Side-chain chemistry in a minibinder against a Blautia phosphopantetheinyl transferase

The site on the 4'-phosphopantetheinyl transferase Sfp from Blautia posed a problem of mixed chemistry. Aromatic and aliphatic side chains lay among glutamates, arginines and lysines, so a binder had to cover nonpolar surface without leaving charged groups stripped of both water and partners.

Target sequence: MKAAVYITEIPEKYERKNMEHLTGEKLLETALFKEYGKTLAFEPRAKGEHGKPFFTLQPKIHYNISHSGKYVVCVMADREVGIDIQEHREAKYERILDRLVPAEMVPKILESENMVKEFYDQWVLREAYIKWTGEGFSRELKTIPMDRGGYAFLDIDQDYSCAVWAGETPEIIVKQVEVSLEF

Starting binder, 92 residues: VDLEEVDWPNLSVMQLIMLKVEAADDPNFDPDADADDDDEEDESDTSLEAVMREIRRAVRKYKANPNYSDAAFQKGLRRIHRAMQRYAAAQQ

Predicted starting complex, target first:
């Protein structure tokens, strides 16, 4: 299954907290045009039961957006897809892992050579799953079946983790772009 | 924890878990500020204060027993999320 992942950085000169949303809309606009030749302003959208947006008149165009730190990512595919990106930062790793992964995985991650990356890899992987299924807060994270569908990690930045999940292992094509933000 | 800066409409499941765990250790966050209030969920309250009450309730339960069941933990997350959705809808 092919998936195009568009990546952009939020320009440093924009200190306002709402730049992530505007950047995400501009990235989606760019991705939709480059992949399908369509104009975002002419494509109506709605939200699923748990808030996942979709194009109401384009059943073969699926997308998902995530942002963290300086990055915004948008995946485009012809089937349901989820993406998540997370900047590595200090956290209560063990306390969160106790809720995130099965108990047998917790010591393996805490003792790993790159514990922080392993922690955030599990974070983004499970977020991408629930975004793919559209389950939102209804899914208990430890119950996520790791053998359903397929996923891929993206190596965007060593201080970030990023994953895509879909009905089968995605073949990822990465496209770095710059987007224009107007005041 | 600065809850006024949180992008509530777009908060992910994992971001909420992290926020809940971090609030439990935040000396400037008082989870007992409304401990004498009714613990029943008020589905008609669309205020930011309703979100704050649900977070404080969840943090109190977590501090009292950090190892309580995953099902109960998830139920608390859904309760906070419903309050977040009511608040976000009222801002539109």
């Amino acid at each position: 299954m092919k998936a195009a992942v568009y990546i952009t950085e939020i320009p440093e000169k924009y200190e306002r907290k709402n730049m992530e949303h505007l950047t995400g809309e501009k990235l989606l606009e760019t991705a939709l045009f480059k992949e399908y030749g369509k104009t975002l302003a002419f494509e109506p959208r709605a939200k699923g039961e748990h808030g996942k947006p979709f194009f109401t008149l384009q059943p073969k165009i699926h997308y998902n957006i995530s942002h963290s730190g300086k990055y915004v990512v948008c995946v485009m595919a012809d089937r349901e897809v989820g993406i998540d990106i997370q900047e590595h930062r200090e956290a209560k790793y063990e306390r969160i892992l106790d809720r995130l992964v099965p108990a047998e995985m917790v010591p393996k991650i805490l003792e790993s050579e790159n514990m922080v990356k392993e922690f955030y890899d599990q974070w983004v992987l499970r977020e991408a799953y629930i975004k793919w299924t559209g389950e939102g807060f209804s899914r208990e994270l430890k119950t996520i079946p790791m053998d359903r569908g397929g996923y891929a990690f993206l190596d965007i930045d060593q201080d970030y983790s990023c994953a895509v999940w879909a009905g089968e292992t995605p073949e990822i094509i990465v496209k770095q772009v710059e987007v224009s933000l107007e005041f | 924890v600065d809850l006024e800066e949180v992008d509530w409409p777009n908060l992910s499941v994992m971001q909420l878990i992290m926020l809940k765990v971090e609030a439990a250790d935040d000396p400037n966050f008082d989870p007992d500020a409304d401990a004498d209030d009714d613990d029943e969920e008020d589905e008609s309250d669309t205020s930011l204060e309703a979100v704050m009450r649900e977070i404080r309730r969840a943090v109190r339960k977590y501090k009292a027993n950090p190892n309580y069941s995953d099902a109960a933990f998830q139920k608390g997350l859904r309760r906070i999320h419903r309050a977040m959705q009511r608040y976000a809808a009222a801002q539109q």

Every structure and every effect on binding below was a computational judgment, not a measurement.

In the starting model, the binder's first helix ran from target E127 and F137 toward target K92 and R95, while its third helix met target R99 and the loop carrying target F137. Each step altered the best design so far, called the template. Changes always refer to the binder, and target residues are labelled as such.

Step 1. The verdict on L77R/R78K was likely worse binding, and the template was kept. In the binder's third helix, L77 had grazed target F137 and R78 had rested against it. The variant could not be placed reliably. An extra charge beside the aromatic ring may have been unfavorable, but the two changes were not tested separately.

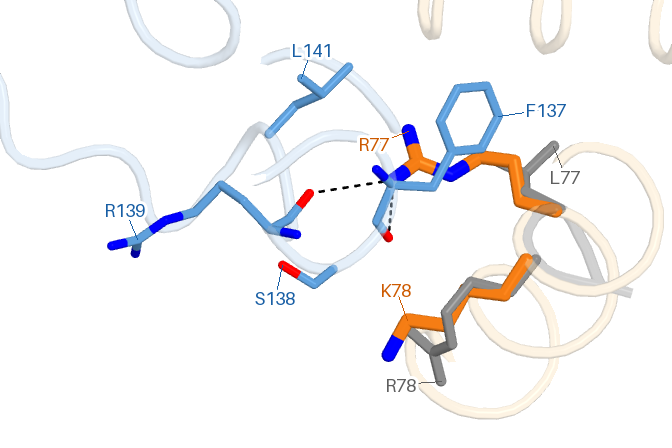
L77R/R78K near target F137, S138 and R139, with old side chains gray, new ones orange and target residues blue. Each close-up shows one of several predicted models, with close polar atoms joined by dashes; the text counts only contacts that most of the models share.

Step 2. Introduced into the binder, Y62V/Q74I compromised predicted affinity and was dropped. Binder Y62, in the second helix, had only brushed target R95, whereas Q74, in the third, had hydrogen-bonded to the backbone of target F137 and R139. No dependable complex emerged. Isoleucine cannot make those side-chain bonds, a plausible cost, although Y62V may have contributed.

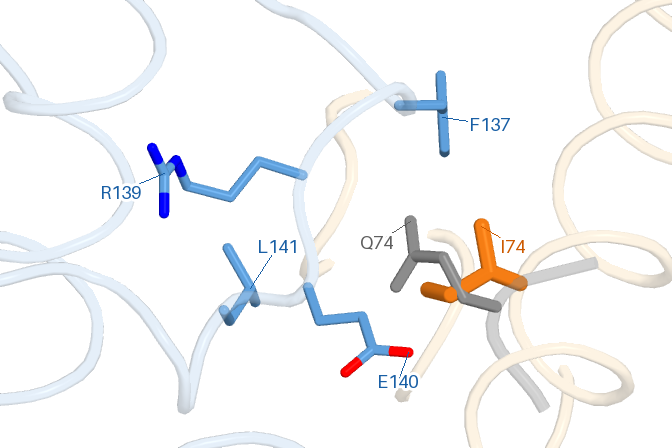
Q74I beside target F137, R139 and E140.

Step 3. Variant V13S was predicted to be affinity-lowering and was set aside. Binder V13, early in the first helix, had nestled among target I130, F137 and L141 while its backbone bonded to target E127. The variant's position was uncertain, but a small hydroxyl side chain presumably suited this nonpolar cluster less well than valine.

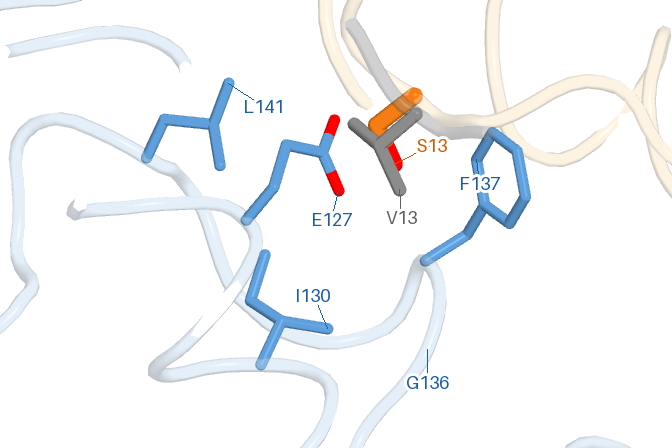
V13S among target E127, I130, F137 and L141.

Step 4. Judged against the template, S12A conferred greatly diminished predicted binding and was discarded. Binder S12, in the loop before the first helix, had hydrogen-bonded to target E127. Alanine lacks only the hydroxyl, so that group probably mattered, either by engaging the carboxylate or by capping the helix. No reliable model was available to distinguish these roles.

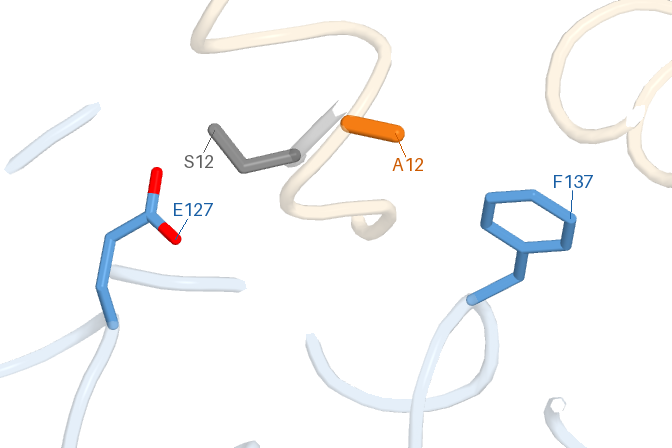
S12A near target E127 and F137.

Step 5. For F73L, the forecast was worse binding, and the template stood. Binder F73, in the third helix, had lain against target R99. An aromatic face can attract a guanidinium group in a way leucine cannot. This may explain the loss, though the variant's own contacts were unresolved.

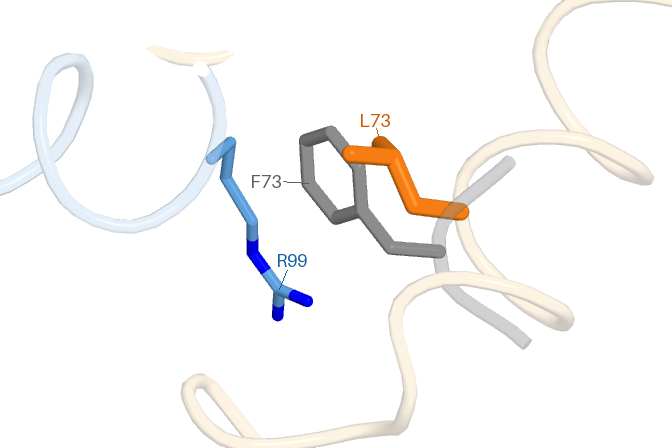
F73L beside target R99.

Step 6. Once introduced, Q15E/E22I severely compromised computed affinity and was rejected. In the binder's first helix, Q15 had lightly touched target Q86 and W123, and E22 had formed a salt bridge with target R89. The pair removed that bridging charge and added an acid near an aromatic ring. Either could have been costly, and no trustworthy arrangement was found.

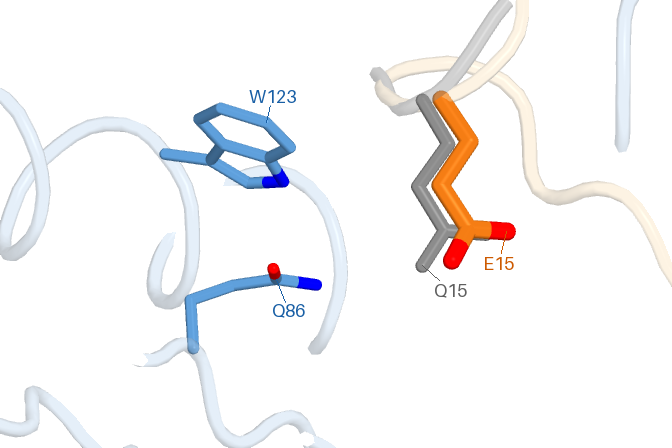
Q15E near target Q86 and W123.

Step 7. Variant E5L/M14R was computed to be strongly affinity-lowering and was not kept. Binder loop residue E5 had leaned on target K17, while M14, in the first helix, had fitted against target L100, W123 and E127. The variant had no clear placement. Burying a bulky cation there may have been expensive despite the nearby glutamate, but E5L could not be excluded as a cause.

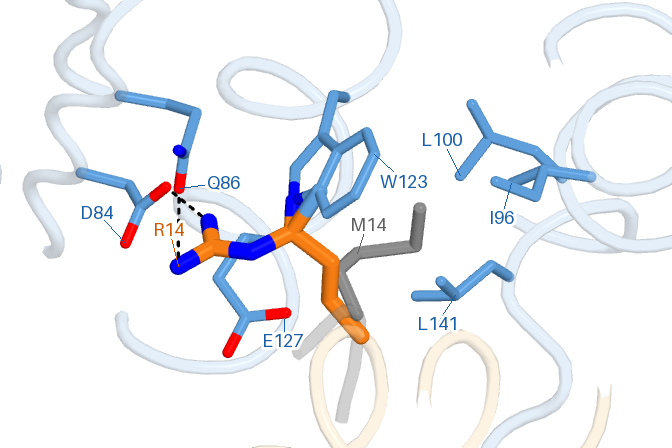
M14R among target L100, W123 and E127.

Step 8. Relative to the template, Y68I/R78Q conferred improved predicted binding and became the new template. Binder loop position 68 kept its hydrogen bond to target R99, a backbone interaction that did not require tyrosine. Binder Q78 still lay against target F137, as arginine had, and added a hydrogen bond to that residue's backbone. The neutral amide plausibly suited this loop, although neither change was tested alone.

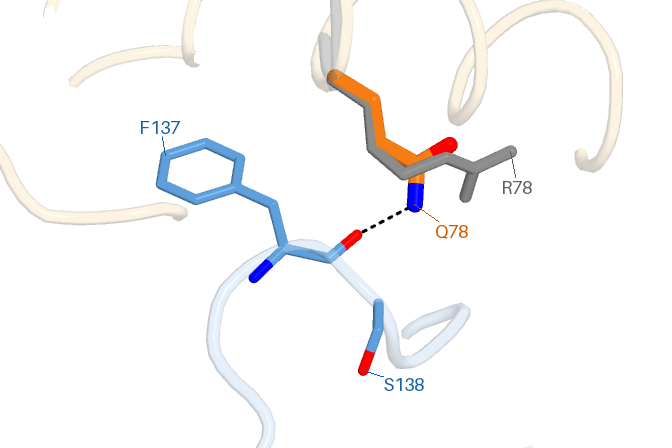
R78Q beside target F137 and S138.

Step 9. In brief, Q15M/F73P was expected to bind far worse, and it was abandoned. Binder Q15 had made only marginal contact with target Q86 and W123, while F73 had covered target R99. No convincing complex remained. Proline removed the ring and could also have distorted the third helix, since it lacks a backbone amide hydrogen. The share due to Q15M was unknown.

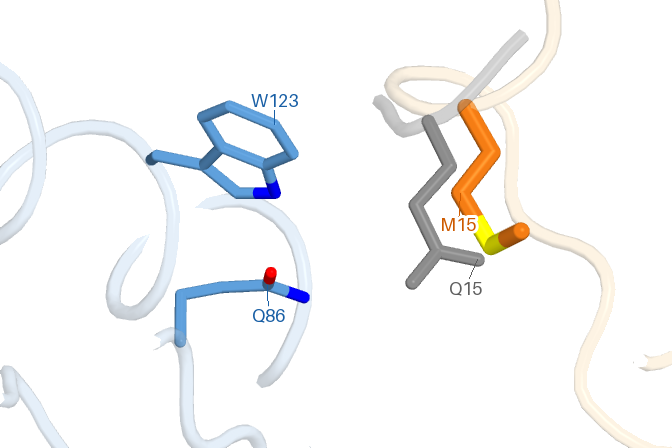
Q15M near target Q86 and W123.

Step 10. Built into the binder, V13A/Y62M gave reduced predicted affinity and was dropped. In this template, V13 touched target F137 and L141. Alanine kept only the former and gained a backbone bond to target E127, while binder position 62 stayed peripheral. Elsewhere, binder S12, M18 and P66 lost contacts with target E127, Y120 and R99, respectively. Together with V13S, this suggested that position 13 needed nonpolar bulk, though Y62M clouded the comparison.

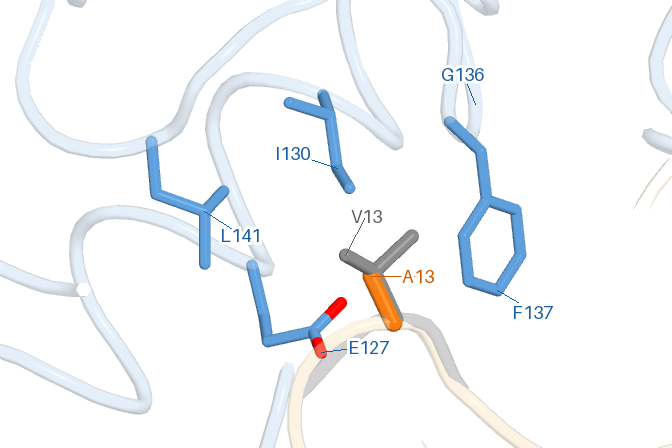
V13A among target E127, F137 and L141.

Step 11. Variant E22K was classed as affinity-lowering in the prediction, so the template remained. Binder E22 had by now only skirted target E90, A91 and K92, and lysine found no steady partner. Binder Y62 gained contact with target R95, but binder S12, I17 and M18 lost packing against target E127, L141 and Y120, respectively. A positive charge near this largely basic stretch may have shifted the helix.

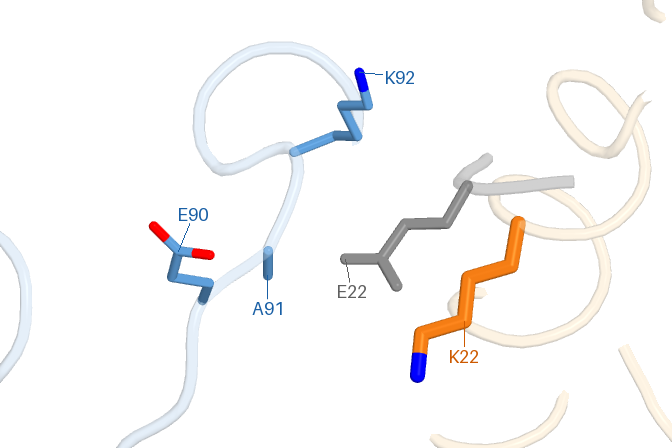
E22K near target E90, A91 and K92.

Step 12. Compared with the template, V13D/Q15N conferred much weaker modelled binding and was discarded. Binder V13 had sat against target F137 and L141, with Q15 at the fringe of target Q86 and W123. The new contacts could not be established. A carboxylate in the nonpolar cluster would be costly to dehydrate, consistent with the earlier changes at position 13, although Q15N was not isolated.

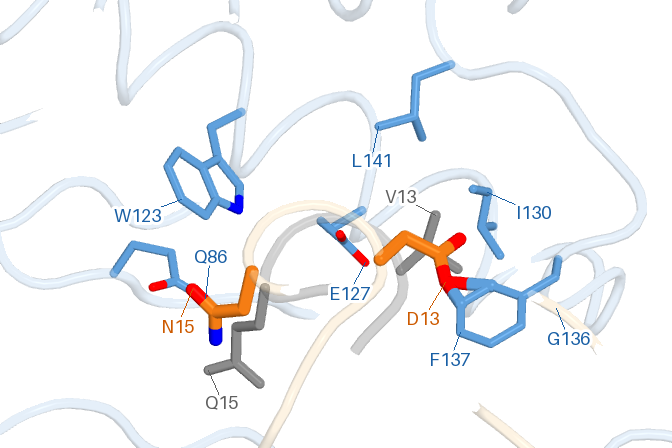
V13D/Q15N near target Q86, W123, F137 and L141.

Step 13. The call on E22I/Q74N was likely far worse binding, and the template was unchanged. Binder E22 had lain loosely beside target K92, and Q74 had bonded to the backbone of target F137 and R139. The variant's geometry was uncertain. Asparagine, one methylene shorter, may have failed to reach the loop, and losing the acid at position 22 may also have hurt.

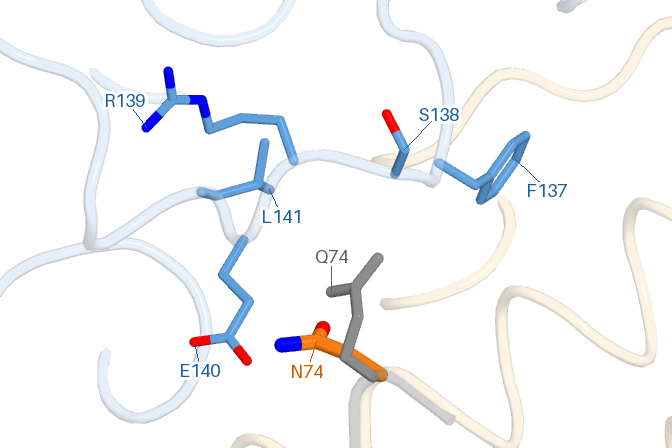
Q74N beside target F137, R139 and E140.

Step 14. Introduced alone, M14A greatly improved predicted affinity and was carried forward. Alanine gave up methionine's contact with target L100 but still met target W123 and E127, keeping the backbone bond to the latter. Binder Q15 now settled against target W123, and binder I17 exchanged target L141 for R99. Methionine had perhaps been too bulky for the helix to seat well, a reading also compatible with the arginine variant.

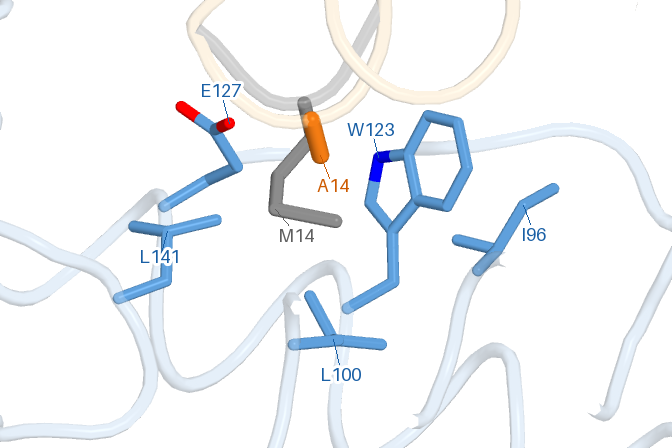
M14A among target L100, W123 and E127.

Step 15. Against this new template, L16I/V21S conferred diminished computed binding and was rejected. In the binder's first helix, position 16 stayed against target F137. Binder V21 had contacted target K92, R95 and I96, whereas serine kept the last and hydrogen-bonded to target R95. Binder E22 and D25 lost contacts with target K92, binder I17 left target R99, and binder D7 approached the like-charged target E20. The new hydrogen bonds apparently did not repay these costs.

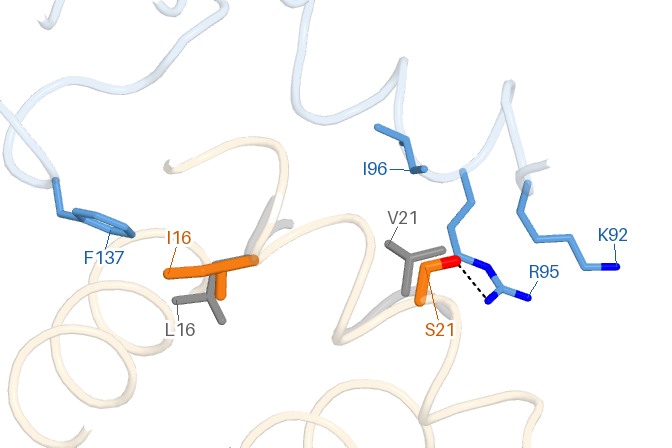
L16I/V21S near target K92, R95, I96 and F137.

Step 16. For A50G/M84A, the prediction was better binding, and both changes were kept. Binder positions 50 and 84, in the second and third helices, made no steady target contact before or after. The contacts therefore did not explain the gain.

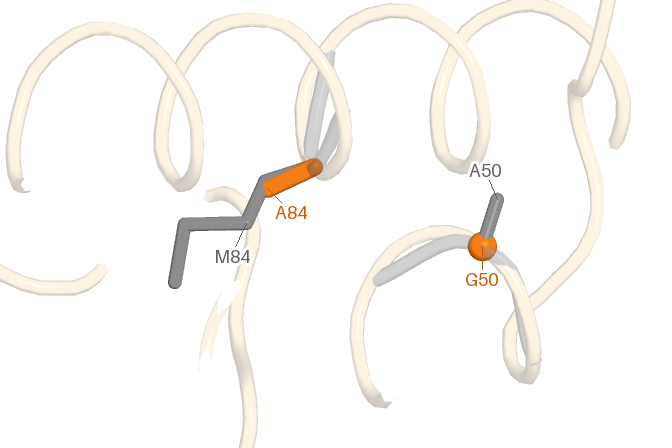
A50G/M84A, with no target residue close enough to be drawn.

The best design combined M14A/A50G/Y68I/R78Q/M84A. Its interface was modelled with confidence, and it was predicted to bind far better than the start.

Final sequence: VDLEEVDWPNLSVAQLIMLKVEAADDPNFDPDADADDDDEEDESDTSLEGVMREIRRAVRKYKANPNISDAAFQKGLQRIHRAAQRYAAAQQ

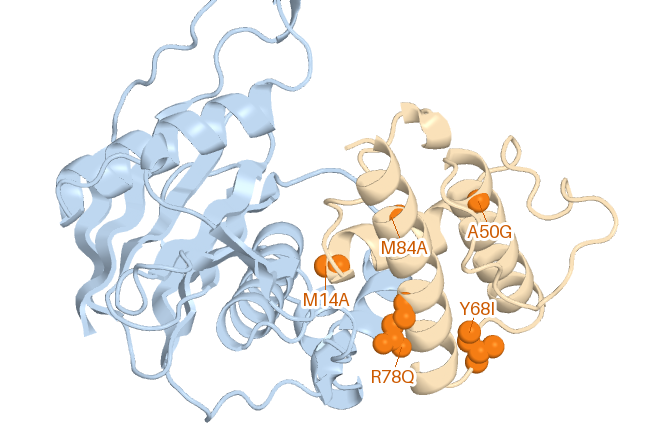
The final complex, with the target pale blue, the binder pale orange and side chains that differ from the start as orange spheres.

Overall, the predictions favored a binder whose first helix began snugly against target E127, with a hydroxyl at position 12, valine at 13 for the nonpolar cluster, and a small side chain at 14. Farther along, the preferred design offered nonpolar V21 and acidic E22 and D25 to the patch around target R89, K92 and R95. Its third helix presented aromatic F73 to target R99, and glutamines at 74 and 78 to the backbone of target F137. The predictions argued against small or polar residues at binder position 13, loss of the hydroxyl at 12 or the ring at 73, and a positive charge at 22. On the less certain evidence of paired changes, they also disfavored arginine at 14, serine at 21, and a shorter or nonpolar side chain at 74.